Biochemist: The target is a carboxypeptidase regulatory-like domain-containing protein from Streptomyces: MEVPAPTALPVHQHHHFGEPLPMLEGTVRDGEQQPIRHAAVTVMDTRGRQLVRTTTNAQGEYAVTGLPEGHIVLVVSHPGRHPVVHQKLMQSGVAVRAGFTLHGRTRWTSSPVLAQH

The starting design is a 78-residue minibinder: MKLSEKEINILRAIFKILYGDDFDPGDPEGAEYLAESVKDVPIEFIEILSKSDDPEVRKAARALKEVRKKYFGIDDDQ

Backbone model:
Amino acid sequence: MEVPAPTALPVHQHHHFGEPLPMLEGTVRDGEQQPIRHAAVTVMDTRGRQLVRTTTNAQGEYAVTGLPEGHIVLVVSHPGRHPVVHQKLMQSGVAVRAGFTLHGRTRWTSSPVLAQH
Amino acid sequence: MKLSEKEINILRAIFKILYGDDFDPGDPEGAEYLAESVKDVPIEFIEILSKSDDPEVRKAARALKEVRKKYFGIDDDQ
Repeated sequence: MEVPAPTALPVHQHHHFGEPLPMLEGTVRDGEQQPIRHAAVTVMDTRGRQLVRTTTNAQGEYAVTGLPEGHIVLVVSHPGRHPVVHQKLMQSGVAVRAGFTLHGRTRWTSSPVLAQH
Repeated sequence: MKLSEKEINILRAIFKILYGDDFDPGDPEGAEYLAESVKDVPIEFIEILSKSDDPEVRKAARALKEVRKKYFGIDDDQ
């Protein structure tokens, strides 16, 4: 309490003031719990407007800040894997963590020749 | 499945959101992947795009629904 907030004066300054910017973070892994690098994490509002897009690092981690309060939509995708869509509620002062598992498709596009020749 | 040039162009923006920069539905190798992906697009995504304030996004969502119905018999209006 020693450092006065740069916030205006004695506005209602209580134990919830100084709220951090909303933060959304998490990991993206495959069905064997291995991290997926370069997975796209696209954050949209509920009207389909893209707010931000980021990608996962080598540990499958992503982080986004500056999201508005309210419902957002996370679209997580990676080539050759089934994309996942998840809605989250962003609230001031609450860090949001969203982890995802992307399962690979069972189909392969190689070898179009039929096996029974 | 054979998509028209118009259908491919409309779907390209949607799939860039879903699959990122490395997916090109116009690529011959991508056409088969596109066909499988069209069947498996998460319904929640289609619903969100259908309510977009951007008319181009709504149009793309409609095109995606029409392709799913035309080629796979999937009725997204339930």

All structures and binding effects here are model predictions, not experimental results.

The first trial is K16R, in helix 1 of the binder. What does the lysine touch, and how does arginine compare?

Structural biologist: K16 makes a backbone hydrogen bond to target R53. The variant ranks about the same, so the starting design remains the parent, the best design so far on which each trial is built. R16 keeps the bond, probably because it depends little on the side chain, though binder Y19 loses its packing against target P83.

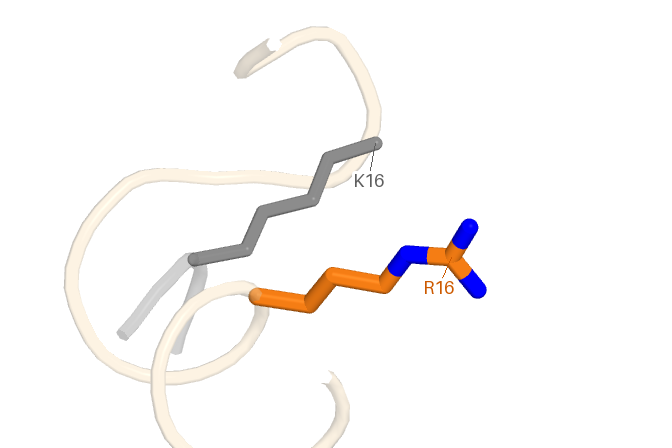
K16R, with the old side chain gray and the new one orange; target residues, blue in close-ups, are too distant to appear here. Throughout, dashed lines are the polar contacts of just the one model drawn; the text follows the consensus of the predictions, so the two can differ.

Biochemist: What about Y33F+E36I+L49R?

Structural biologist: In binder helix 2, Y33 grazes target P79 and R105, and E36 also brushes R105. In helix 3, L49 lightly touches target M44 and G48. The combination ranks lower and is dropped. It has no reliable predicted pose, and the mutations' effects cannot be separated.

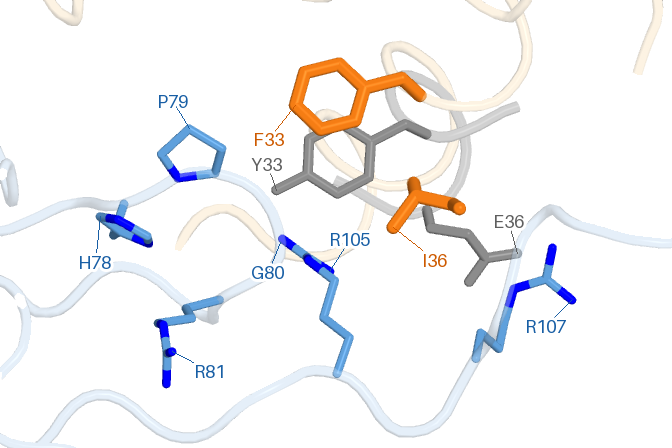
Y33F and E36I, overlaid on the parent's pose, near target P79, G80, R105 and R107.

Biochemist: How does the loop mutation S52E fare?

Structural biologist: Binder S52 hydrogen-bonds to the backbone of target R47. Glutamate ranks lower, and the model cannot place the variant with confidence. A short hydroxyl side chain probably suits this close approach to the backbone better than a long, charged one.

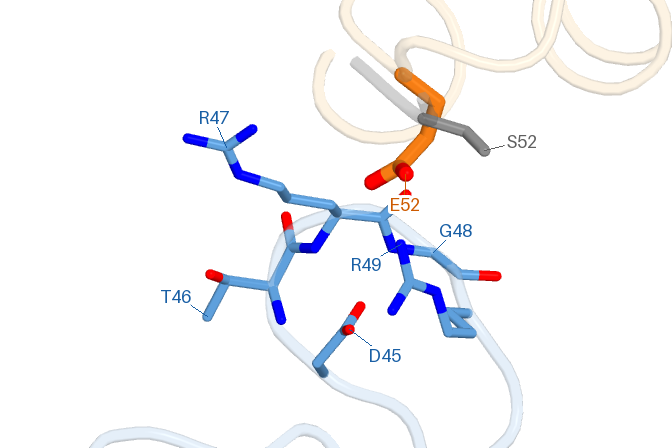
S52E, overlaid on the parent's pose, beside target T46, R47 and G48.

Biochemist: And F45N, in helix 3?

Structural biologist: Binder F45 rests against M44, V75 and V85 on the target's strands. With asparagine, the design ranks lower. No dependable pose emerges, but a small polar amide is likely a poor partner for that hydrophobic patch.

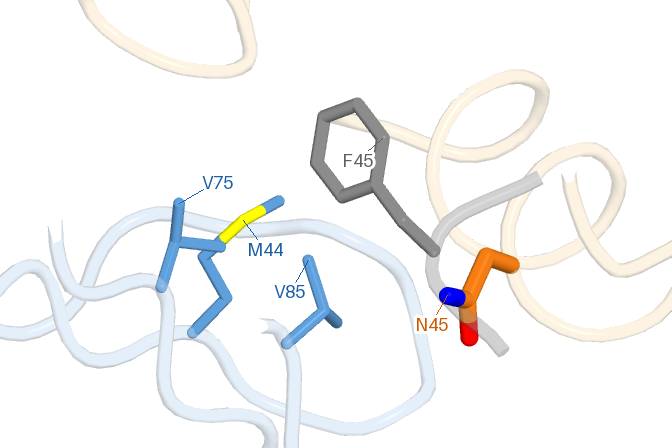
F45N with target M44, V75 and V85.

Biochemist: Back in helix 1, what does I17E do?

Structural biologist: Binder I17 packs against target M44 and makes a backbone hydrogen bond to target R53. The ranking is essentially unchanged, and the parent keeps isoleucine. E17 retains the bond but loses the packing, which suggests that this M44 contact matters little in the present parent.

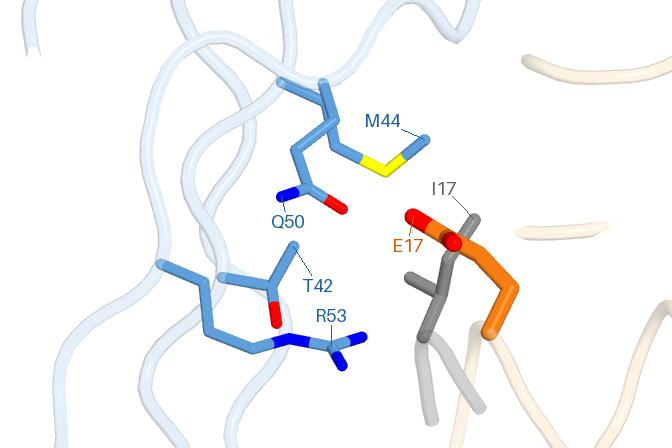
I17E with target T42, M44, Q50 and R53.

Biochemist: What happens with F45L?

Structural biologist: This again replaces the ring lying on target M44, V75 and V85. The variant ranks far higher and becomes the parent. L45 itself packs only against V75, but other contacts rearrange. Binder I17 gains a backbone hydrogen bond to target T42, binder Y19 trades target P83 for P79, and binder Y33 meets target W108. Leucine may keep the hydrophobic character this patch needs while its smaller size lets the rest of the binder settle better.

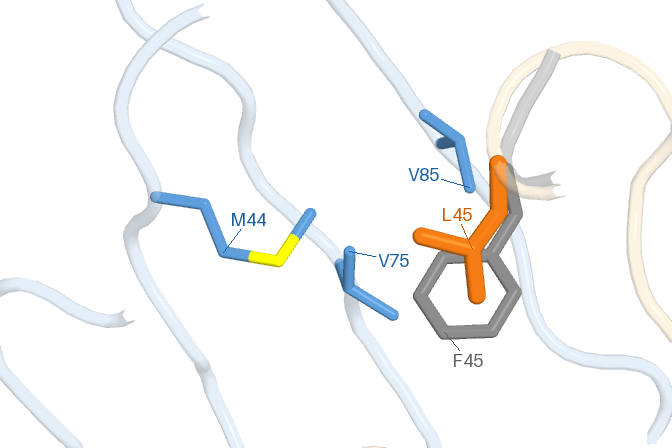
F45L with target M44, V75 and V85.

Biochemist: With L45 carried forward, how does E36Y compare?

Structural biologist: Binder E36 only skims target R105. Tyrosine there ranks lower. Y36 makes the same marginal contact, and binder L45 even gains packing against target V85, so the contacts do not explain the drop. Losing a negative charge near an arginine may contribute.

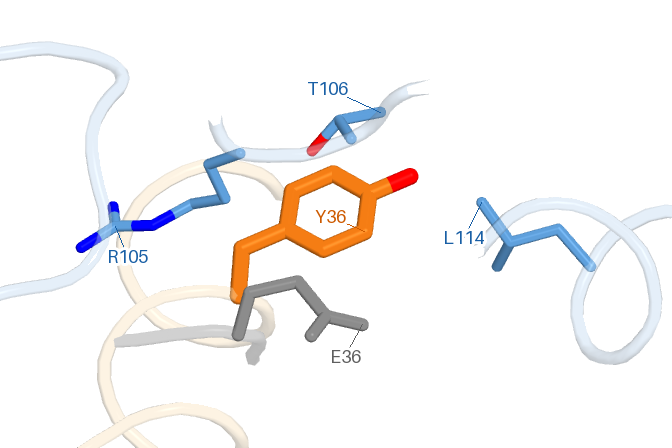
E36Y with target R105, T106 and L114.

Biochemist: And E36D at the same position?

Structural biologist: Starting from the same light contact with target R105, this too ranks lower, so E36 stays. D36 grazes target R105 and W108, and the binder shifts: its I17 loses the bond to target T42, and its Y19 comes off target P79. Since aspartate preserves the charge, glutamate's length seems to matter as well, or perhaps its greater preference for helices.

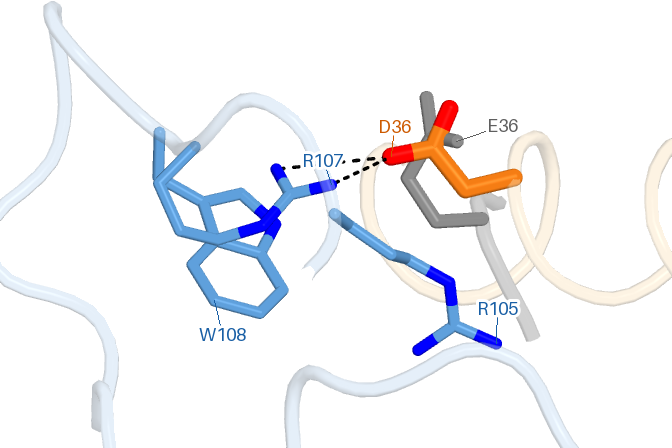
E36D with target R105, R107 and W108.

Biochemist: What comes of Y33K+E44V+I48D?

Structural biologist: Binder Y33, E44 and I48 lie against target W108, V85 and V73, respectively. Together the mutations rank far lower, with no trustworthy pose. Aspartate would put a charge against hydrophobic V73, and lysine could repel target R105, but this trial isolates neither effect.

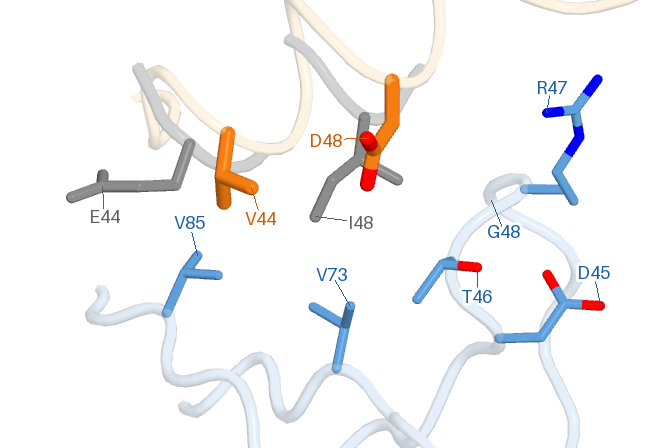
I48D and E44V, overlaid on the parent's pose, near target D45, R47, V73 and V85.

Biochemist: How about Y33E+K39R+V57N?

Structural biologist: Binder Y33 leans on target W108, while K39 in helix 2 and V57 in helix 4 have no consistent contact with the target. This design ranks higher, and all three mutations pass into the parent. E33 packs against target P79, hydrogen-bonds to the backbone of G80 and forms a salt bridge with R105. Binder N57 bonds to the backbone of target G48, while R39 still has no steady partner.

Elsewhere, binder I17 gains packing against target V75, and binder D40 loses its packing against target R105. The new polar contacts plausibly suit these target loops, with their accessible backbone and positive charge, though no single mutation can take the credit.

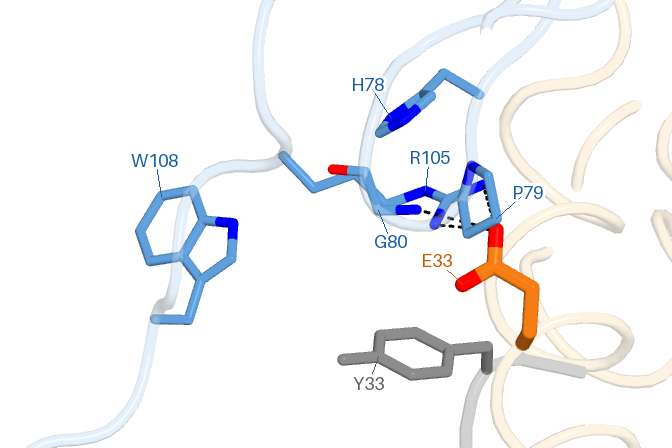
Y33E with target P79, G80, R105 and W108.

Biochemist: What is the effect of P42W?

Structural biologist: Binder P42, in the loop before helix 3, nestles against target P83, V84 and V85. Tryptophan ranks far lower, leaving the binding arrangement uncertain. Its large ring probably cannot fit where the compact proline sits, and the loop may also miss proline's rigidity.

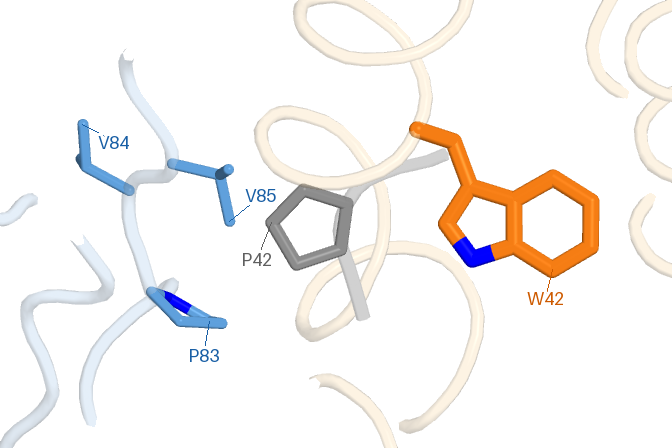
P42W with target P83, V84 and V85.

Biochemist: Where does L18N land?

Structural biologist: In binder helix 1, L18 makes a backbone hydrogen bond to target S77 and packs against both S77 and P83. The variant ranks far lower and cannot be placed reliably. Asparagine could in principle make the same backbone bond, so the loss of leucine's nonpolar surface is the likelier cause.

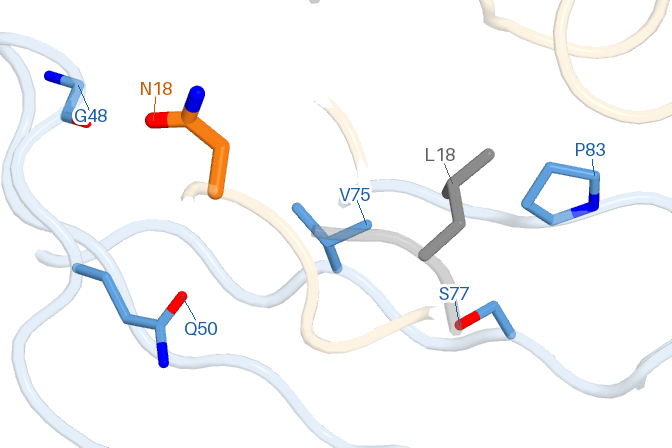
L18N, overlaid on the parent's pose, near target V75, S77 and P83.

Biochemist: And I48Q on its own?

Structural biologist: Binder I48 covers target V73. With glutamine, the design ranks far lower, and no convincing pose is predicted. Even an uncharged polar group seems unwelcome against this valine, which fits the result for the combination containing I48D.

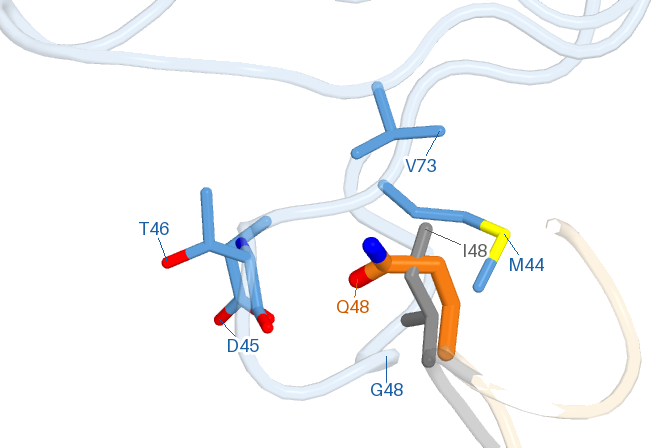
I48Q with target M44, T46 and V73.

Biochemist: What does S52D do in this parent?

Structural biologist: Binder S52 still bonds to the backbone of target R47. Aspartate ranks far lower, without a well-defined pose. Both acidic replacements thus fall below serine, despite the nearby arginine. One possible reason is that serine can donate a hydrogen bond, whereas a carboxylate can only accept one.

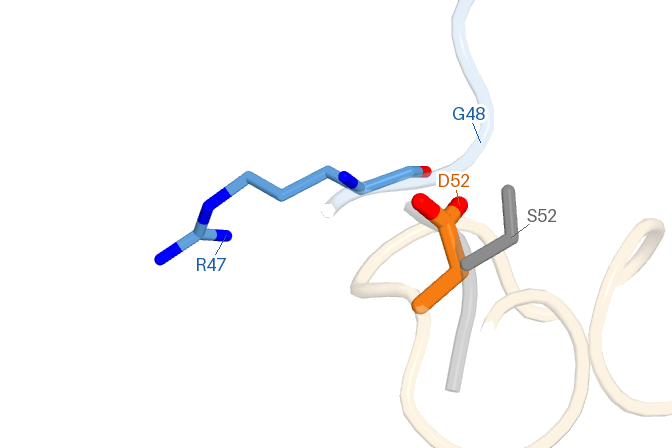
S52D, overlaid on the parent's pose, beside target R47 and G48.

Biochemist: How does G20M+L45K+L49N turn out?

Structural biologist: G20, in a binder loop, just reaches target R53. Binder L45 now packs against target M44 and V75, and L49 brushes that same methionine. The trio ranks far lower, and its placement is unresolved. Lysine on the hydrophobic patch is a plausible cause, in line with F45N, but losing glycine's flexibility or L49's nonpolar side chain could also contribute.

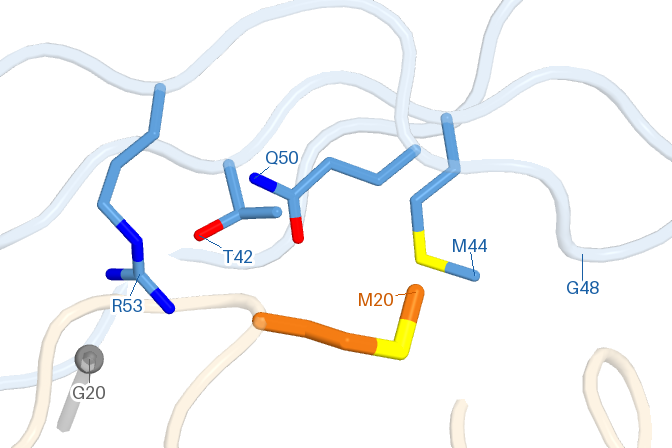
G20M, overlaid on the parent's pose, with target T42, M44, Q50 and R53.

Biochemist: What about I14Y, in helix 1?

Structural biologist: Binder I14 makes no lasting contact with the target. Tyrosine ranks far higher, making this the new parent. Y14 only grazes target P83. Meanwhile, binder K16 and I17 lose their backbone bonds to target R53, and binder R39 comes near the like charge of target R105. These contacts do not account for the gain; the larger side chain might help position helix 1, but that is conjecture.

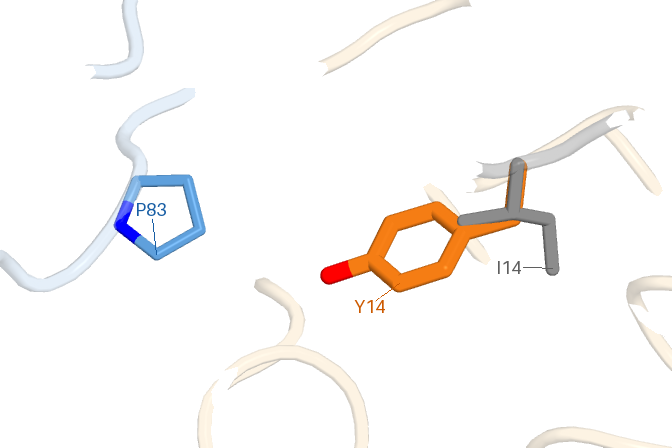
I14Y with target P83.

Biochemist: And L18V+Y19F+E33T?

Structural biologist: Binder L18 makes backbone hydrogen bonds to target R53 and S77 and packs against S77 and P83. Binder Y19 lightly touches target R53 and P79. Binder E33 lies against target P79, bonds to the G80 backbone and pairs with R105. The variant ranks far lower, so the parent stands.

V18 keeps only the bond to target S77, F19 merely skims target R53, and T33 has no steady contact. Binder I17 regains its bond to target R53, and binder E36 forms a salt bridge with target R105. Those gains apparently cannot offset the losses at positions 18 and 33, though each mutation's share is unknown.

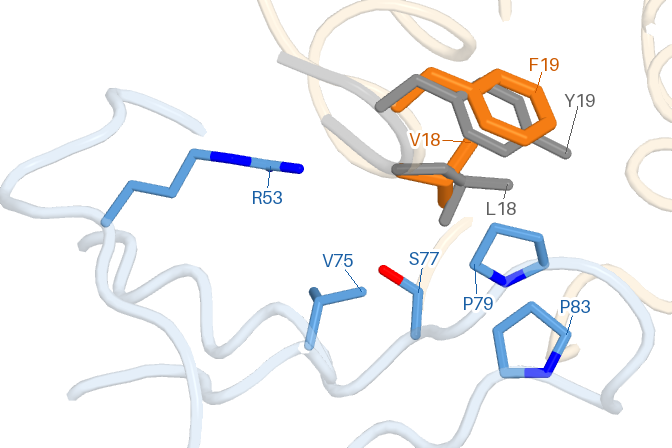
L18V and Y19F with target R53, S77, P79 and P83.

Biochemist: Which design is best overall?

Structural biologist: The one carrying I14Y+Y33E+K39R+F45L+V57N, which ranks far higher than the start and has a confidently predicted interface: MKLSEKEINILRAYFKILYGDDFDPGDPEGAEELAESVRDVPIELIEILSKSDDPENRKAARALKEVRKKYFGIDDDQ

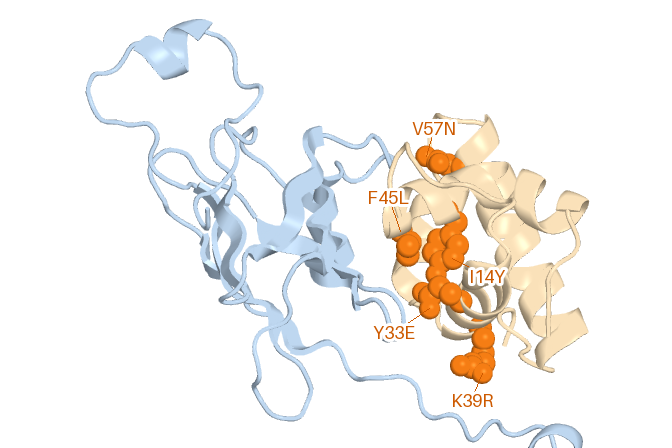
The whole final complex, with the target pale blue, the binder pale orange and side chains that differ from the start as orange spheres.

Biochemist: So what does this target want from a binder?

Structural biologist: The predictions favor a hydrophobic center built from moderately sized side chains. Binder L45 sits on target V75 and V85, I48 on target V73, L18 on target S77 and P83, and P42 along target P83 to V85. At position 45, leucine is much preferred to phenylalanine. Binder I17 adds packing against target T42, M44 and V75, although the starting design tolerates glutamate there. Tyrosine is strongly favored over isoleucine at binder position 14, despite little direct contact.

Around that center, the predictions favor polar partners for the target's loops. Binder E33 and D40 pair with target R105, binder E36 with target R107, and binder D53 with target R47. The small, neutral S52 and N57 of the binder bond to the target backbone at R47 and G48. Support for E33 and N57 comes from combined mutations, and for D40 and D53 from modelled contacts alone.

For predicted binding, the things to avoid in the binder are polar side chains at 18, 45 and 48, a bulky ring at 42, an acid at 52, and tyrosine or the shorter aspartate in place of glutamate at 36.